Researcher: The target is a ferritin-like domain-containing protein from Pseudomonadota.

Target sequence: MLYPELFKTMEAVRWNMASDIPWDDFDGSKLSDEQAHTIKMNAITEWAALPATEMFLRDNRGDSDFFCAFMSVWFFEEQKHSLVLIEYLRRFRPELMPTEEELHKVRFEFDPAPELETLMLHFCGEIRLDVNCQ

Starting minibinder sequence: MNIFSFFRRTDVRQEDAVLDFLSSSDDVSDDDIDRVARIFRSKLDRLSRLADVFDDDDDFFDDN

The two are predicted to dock like this:
Amino acid sequence: MLYPELFKTMEAVRWNMASDIPWDDFDGSKLSDEQAHTIKMNAITEWAALPATEMFLRDNRGDSDFFCAFMSVWFFEEQKHSLVLIEYLRRFRPELMPTEEELHKVRFEFDPAPELETLMLHFCGEIRLDVNCQ
Amino acid sequence: MNIFSFFRRTDVRQEDAVLDFLSSSDDVSDDDIDRVARIFRSKLDRLSRLADVFDDDDDFFDDN
Repeated sequence: MLYPELFKTMEAVRWNMASDIPWDDFDGSKLSDEQAHTIKMNAITEWAALPATEMFLRDNRGDSDFFCAFMSVWFFEEQKHSLVLIEYLRRFRPELMPTEEELHKVRFEFDPAPELETLMLHFCGEIRLDVNCQ
Repeated sequence: MNIFSFFRRTDVRQEDAVLDFLSSSDDVSDDDIDRVARIFRSKLDRLSRLADVFDDDDDFFDDN
């Protein structure tokens, strides 16, 4: 029953990408070139949520369906960061939009960051191991 | 407000909810909860630095 309650927990604290972004609070006229490139670099870096999702679900096909279903929801929350940063660039610096090629390279050159890999292994593996490794 | 401060605020809410859930579970060890907390803290520290730099009209580095 652990994972159904975790789903409810996540639903209670989700934010809505379509309605919750305070676009009117951002002043694009004050956005420097350095700030804009920082947003672009973070949009590309956070796109790694896509190949991380692929790798995790592929590598854990033998795990609980509920656990894998929860991780797909968690990865969507992570993907929202990249999607919002891309929309930020479209609104304020469209000349800096990541190209499809730049995003595609992240997908096929993905090497998990140690922090993300550690989170996935321990958040999920320890819950499964406590169930009993016979 | 900037986009990174928005992410920080929403991430704090989500991460606190996950840590509270894990802490209430008998199936998760204190060591694993501490590891998750360290990962979350590291992510929030990065967002806090980005958010502060975005609102700062002074030099980003101490070299002016």

Modeller: Every structure and every verdict on binding here comes from computation, not from experiment.

Researcher: The first step changes the binder's F to H at both positions 21 and 40. What happens?

Modeller: The pair is expected to reduce affinity, so the starting design remains the current lead. Binder F21 lies against target L2, E5 and L6; in a shifted pose, H21 trades L2 for T9. Binder F40 rests on target W74, which H40 only grazes. The smaller, more polar histidine may cover these surfaces less well, though neither swap is tested alone.

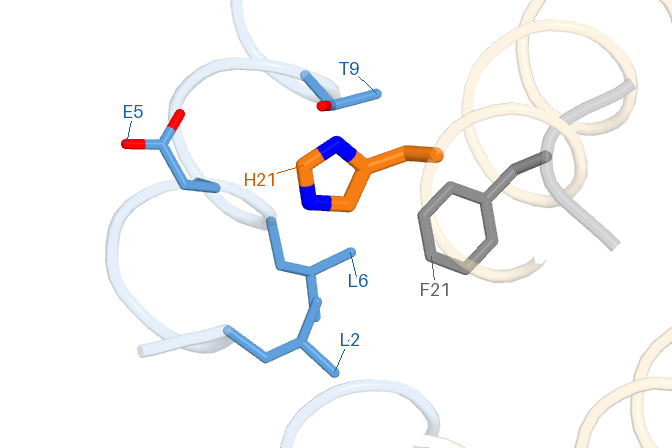
F to H at position 21, with the old side chain gray, the new one orange, and target L2, E5, L6 and T9 blue. Throughout, dashed lines are the polar contacts of just the one model drawn; the text goes by what most predictions agree on, which may be fewer bonds.

Researcher: What about D to V at position 11, in the first helix?

Modeller: That is expected to enhance affinity, and V11 enters the current lead. The aspartate's hydrogen bond to target H81 gives way to a glancing touch, while binder F4 gains contact with target T38. Possibly the hydrogen bond does not repay the cost of stripping water from a charged group.

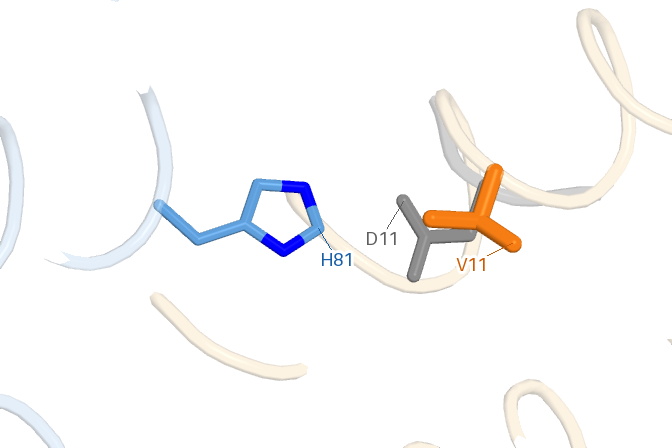
D to V at position 11, beside target H81.

Researcher: Next come F to W at position 6 and R to E at position 46.

Modeller: Together they are expected to reduce affinity, and neither is kept. Binder W6 retains target W15, I21 and P22 but loses D20. Binder R46 forms a hydrogen bond with target N42 and a salt bridge with target E46; glutamate makes neither. Binder F54 also loses its backbone hydrogen bond to target Q35. These lost bonds may matter, but the pair does not show which swap is responsible.

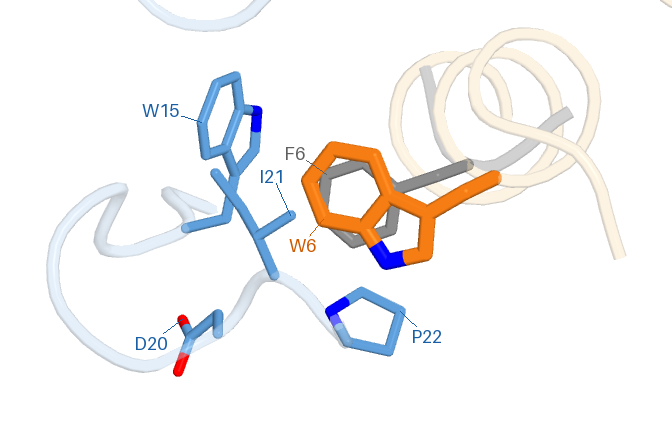
F to W at position 6, with target W15, D20, I21 and P22.

Researcher: And F to L at position 7 with I to V at position 39?

Modeller: Predicted affinity hardly moves, so the current lead stands. Binder L7 keeps target H81 and L85 and exchanges V84 for W15, while binder position 39 moves from target H122 to E115. Leucine may preserve enough hydrophobic contact to stand in for the ring.

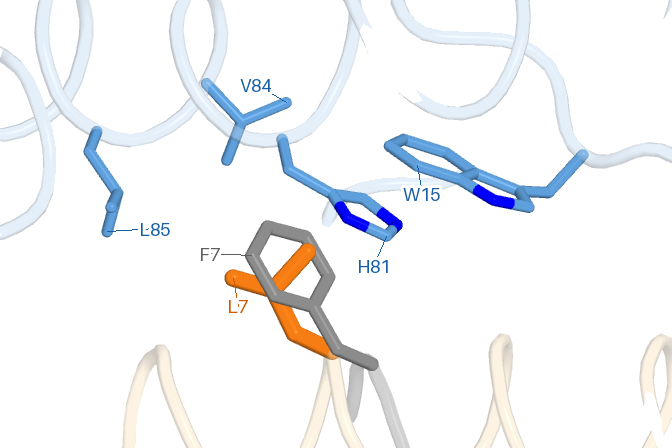
F to L at position 7, among target W15, H81, V84 and L85.

Researcher: How do I to K at position 3 and K to N at position 43 fare?

Modeller: They are expected to reduce affinity sharply and are dropped. In the current lead, binder I3 nestles among target F26, V84, L85 and Y88, and binder K43 forms a salt bridge with target E78. The variant cannot be placed reliably, so its contacts are unknown. Putting charge into a hydrophobic patch and removing a charge pair could each contribute.

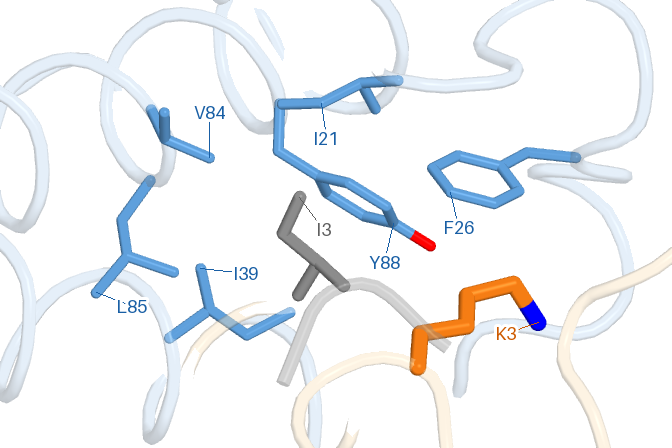
I to K at position 3, with target F26, V84, L85 and Y88.

Researcher: Consider F to A at position 6 with L to I at position 22.

Modeller: Expected affinity is much the same, and the current lead is unchanged. Of phenylalanine's partners, target W15, D20, I21 and P22, binder A6 keeps only P22. Neither residue at binder position 22 makes lasting contact. The pose moves, and new contacts from binder I3 to target W23 and I39 may offset the missing ring.

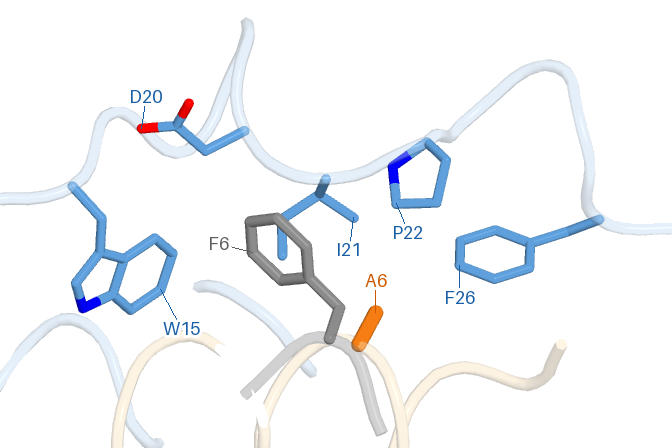
F to A at position 6, near target W15, D20, I21 and P22.

Researcher: What follows from Q to H at position 14 and F to H at position 60?

Modeller: These are expected to reduce affinity greatly, leaving the current lead in place. Binder Q14 touches target V13 and hydrogen-bonds to target E77, whereas binder F60, in a loop, has no lasting target contact. That makes Q14 the likelier cause, but without a trustworthy pose or separate swaps this remains an inference.

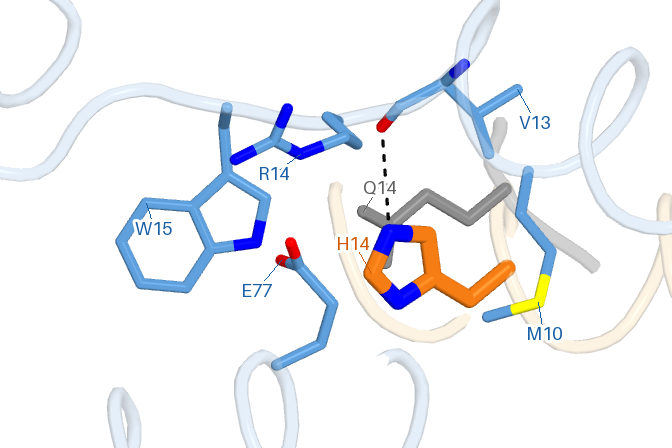
Q to H at position 14, near target M10, V13 and E77.

Researcher: Suppose R to E at position 46 comes with F to L at position 54.

Modeller: This combination is expected to enhance affinity, and both swaps are carried forward. Binder position 46 gives up its bonds to target N42 and E46. Binder L54 still meets target Q35 and I39, while its neighbour V53 takes over the backbone hydrogen bond to Q35 and the contact with target T38. Since the same glutamate appears in an earlier losing pair, the rearrangement at this end of the second helix may be what helps, though leucine is not tested alone.

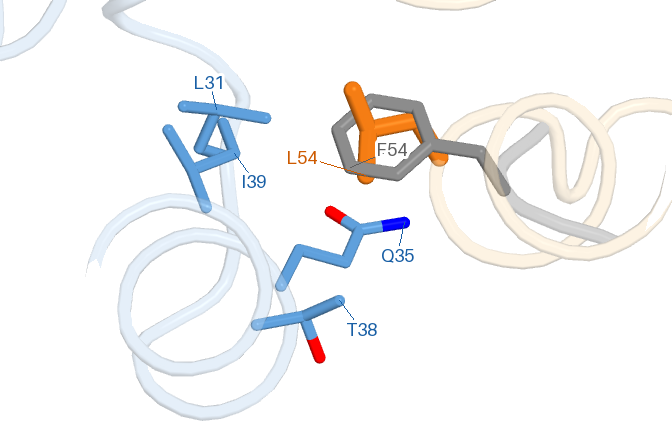
F to L at position 54, with target L31, Q35, T38 and I39.

Researcher: What of F to Y at position 4 plus T to Q at position 10?

Modeller: They are expected to enhance affinity, and both join the current lead. Binder Y4 keeps target N42 and L85, loses I39, and adds a hydrogen bond to N42, as tyrosine's hydroxyl allows. Binder Q10 stays against target W15 without threonine's hydrogen bond. The binder resettles, bringing its L22 and V28 onto target F66 and its D32 into a hydrogen bond with target S64. The benefit could come from either swap, perhaps through this repositioning.

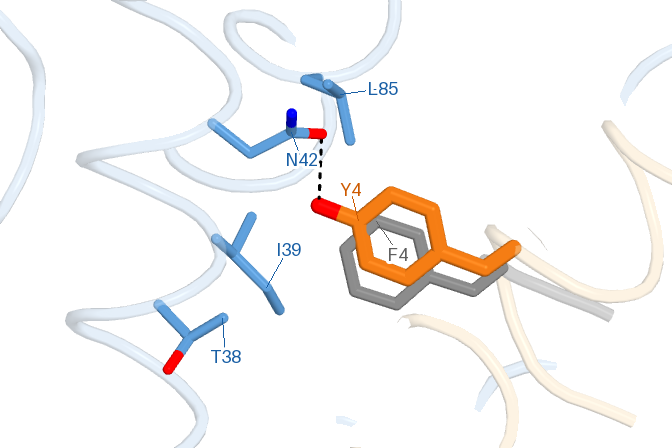
F to Y at position 4, beside target T38, I39, N42 and L85.

Researcher: Now take F to W at position 6 with I to V at position 39.

Modeller: Affinity is expected to stay about level, and neither is adopted. Binder W6 covers the same target residues as phenylalanine. Binder V39 holds target F70 and W74 while exchanging F67 for C124. Both swaps conserve hydrophobic character, which may be why they are tolerated.

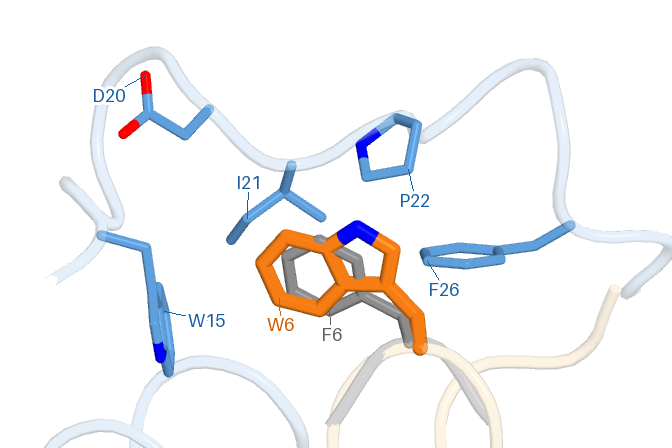
F to W at position 6, with target W15, D20, I21, P22 and F26.

Researcher: How about F to I at position 6 and L to M at position 22?

Modeller: No real change in affinity is predicted, so the current lead stays. Binder I6 keeps target P22 and F26 but lets go of W15, D20 and I21. Binder M22 lies on target F66 just as leucine does. Neighbours may compensate for the smaller side chain, since binder I3 reaches target I21 and binder Q10 gains a hydrogen bond to target W15.

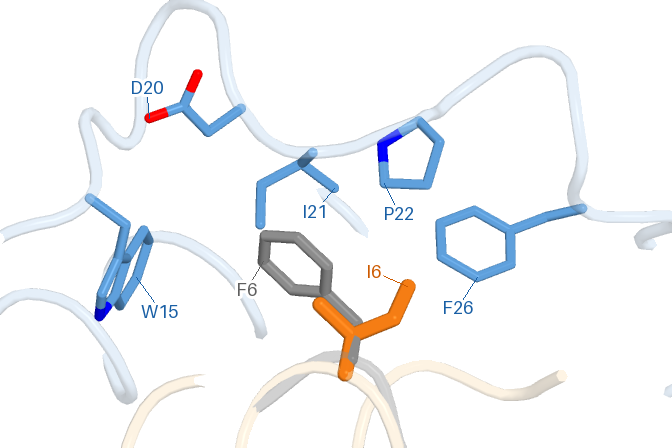
F to I at position 6, among target W15, D20, I21, P22 and F26.

Researcher: The next step pairs F to W at position 7 with L to K at position 54.

Modeller: It is expected to reduce affinity by a wide margin and is discarded. In an altered pose, binder W7 keeps target H81 and L85 but loses W15 and V84, while gaining contact with target E46 and a hydrogen bond to H81. Binder K54 gives up both target I39 and the backbone hydrogen bond to Q35. Binder L22 and V28 also leave target F66. Tryptophan may be too bulky for its site, and lysine ill suited to a hydrophobic one; either could be responsible.

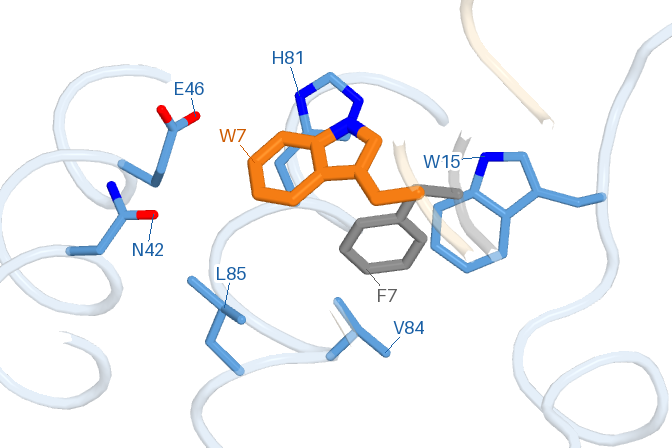
F to W at position 7, with target W15, E46, H81, V84 and L85.

Researcher: What do F to Y at position 7 and R to K at position 35 do?

Modeller: Reduced affinity is expected, so neither is retained. The binder shifts, and Y7 touches only target H81, where phenylalanine also reaches W15, V84 and L85. Binder K35 loses arginine's salt bridge to target D63 and its contact with F67. The added hydroxyl may suit that largely nonpolar site poorly, and lysine lacks arginine's broad, flat tip, but their effects cannot be separated.

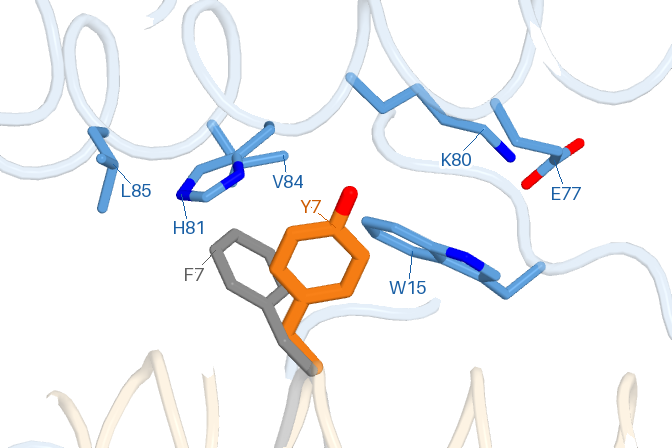
F to Y at position 7, near target W15, H81, V84 and L85.

Researcher: And Q to P at position 10?

Modeller: Proline is expected to reduce affinity, and the current lead keeps glutamine. Both touch target W15, but the pose changes: binder F6 loses target W15 and I21, and binder M1 loses target P22, although some contacts form elsewhere. Proline cannot donate a backbone hydrogen bond, so it probably distorts the first helix.

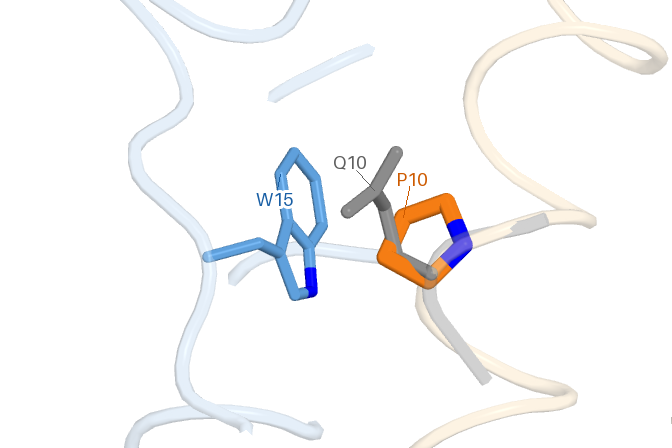
Q to P at position 10, beside target W15.

Researcher: What does F to W at position 6 do by itself?

Modeller: It leaves predicted affinity essentially unchanged and is not adopted. Either ring covers target W15, D20, I21, P22 and F26, so the extra bulk seems to add nothing. This hints that tryptophan is not the cause of the loss in its earlier pairing with R to E at position 46, though the surrounding design differs.

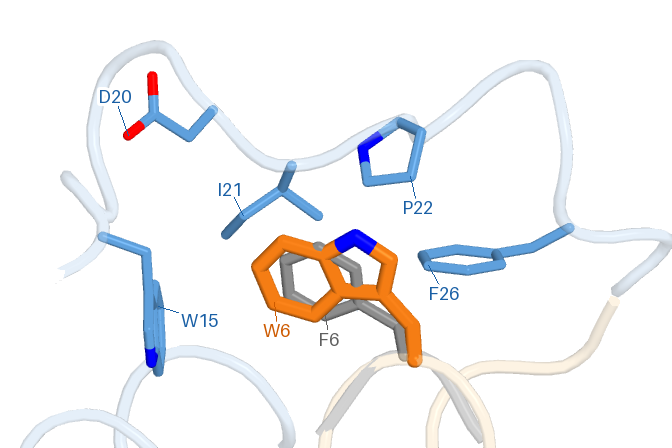
F to W at position 6, beside target W15, D20, I21, P22 and F26.

Researcher: Take S to K at position 42 with E to N at position 46.

Modeller: These swaps are expected to reduce affinity and are left out. Binder position 42 has no consistent target partner either way. Binder N46 removes a negative charge close to target E46, which might seem helpful, so the local contacts do not explain the result. A change of pose may, as binder M1, F7 and V18 part from target P22, L85 and M10, respectively.

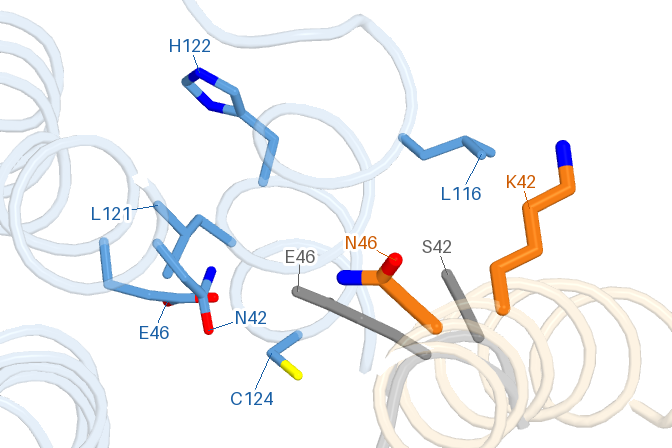
S to K at position 42 and E to N at position 46, with target N42, E46, L121 and H122.

Researcher: What happens with M to F at position 1?

Modeller: That is expected to reduce affinity, so methionine stays. At the binder's loop-like tip, F1 adds target I21 to methionine's partners, P22 and F26. But the binder moves, with its I3 losing target L85 and Y88 and its F6 losing target P22. The ring seems to gain its contact at its neighbours' expense.

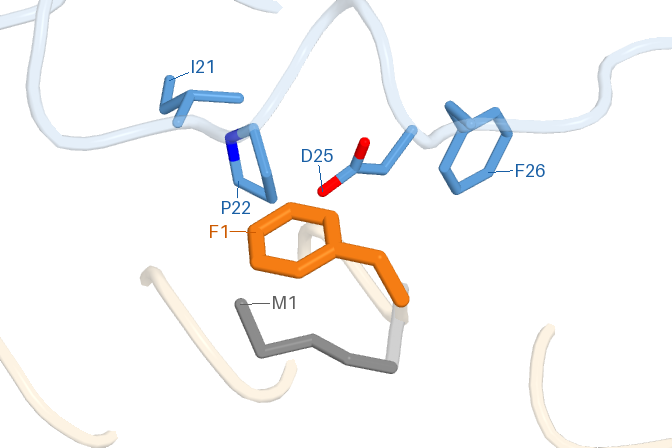
M to F at position 1, with target I21, P22, D25 and F26.

Researcher: How does L to V at position 50 fare?

Modeller: The prediction is reduced affinity, and the current lead holds. Binder L50, in the second helix, only brushes target T38 and N42, and valine makes no lasting contact. Binder V53 also loses its backbone hydrogen bond to target Q35. Valine is shorter and favors helices less than leucine, which may unsettle this stretch.

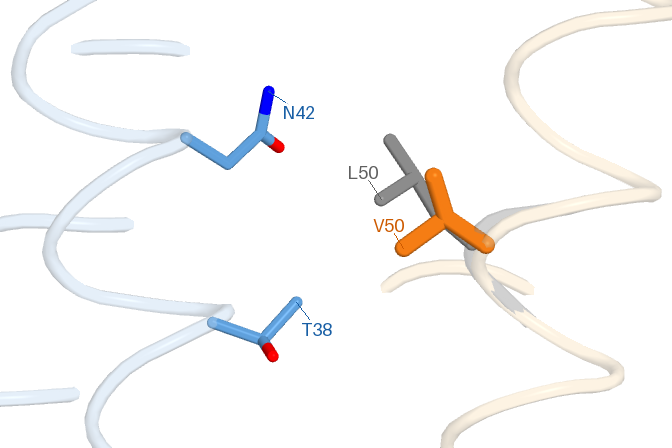
L to V at position 50, near target T38 and N42.

Researcher: And R to E at position 41?

Modeller: Affinity is expected to hold steady, and the swap is not taken up. Neither side chain engages the target consistently, which is probably why reversing the charge matters so little.

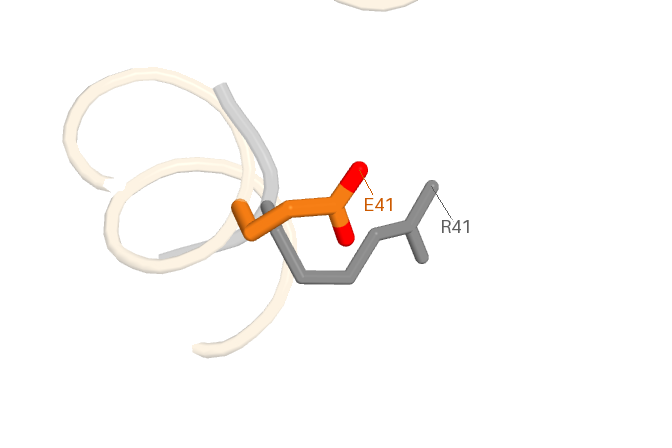
R to E at position 41, with no target residue close enough to draw.

Researcher: Which design is best overall?

Modeller: The current lead, which carries F to Y at position 4, T to Q at position 10, D to V at position 11, R to E at position 46 and F to L at position 54. Together these are expected to enhance affinity greatly over the start, and the interface is predicted with confidence.

Final sequence: MNIYSFFRRQVVRQEDAVLDFLSSSDDVSDDDIDRVARIFRSKLDELSRLADVLDDDDDFFDDN

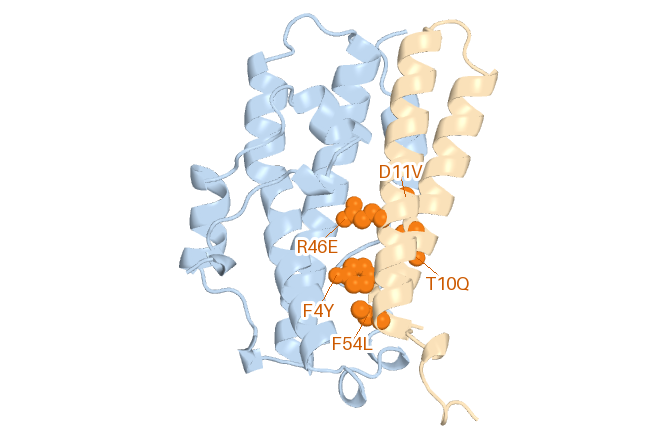
The whole final complex, with the target pale blue, the binder pale orange, and side chains that differ from the start as orange spheres.

Researcher: So what does this target want from a binder?

Modeller: The predictions favor two helices with hydrophobic faces and a few well-placed polar groups. On the first, they favor nonpolar binder I3 against target F26, L85 and Y88, and phenylalanine at position 7, or possibly leucine, against target H81 and L85. Binder Y4 and Q14 supply hydrogen bonds to target N42 and E77, and valine is preferred to aspartate at position 11. Binder position 6 makes broad contact yet accepts nonpolar side chains of very different sizes.

On the second helix, the favored design lays hydrophobic V36, I39 and F40 over the target's aromatic F66, F67, F70 and W74. Positively charged binder R35 pairs with target D63, and binder K43 with target E46 and E78. Binder L54 covers target I39 while the backbone there bonds to target Q35.

The predictions disfavor phenylalanine at binder position 1, proline at 10 and valine at 50. With less certainty, because the swaps come in pairs, they also argue against lysine at 3, 35 or 54, tryptophan or tyrosine at 7, histidine at 14, 21 or 40, and removing the positive charge at 43.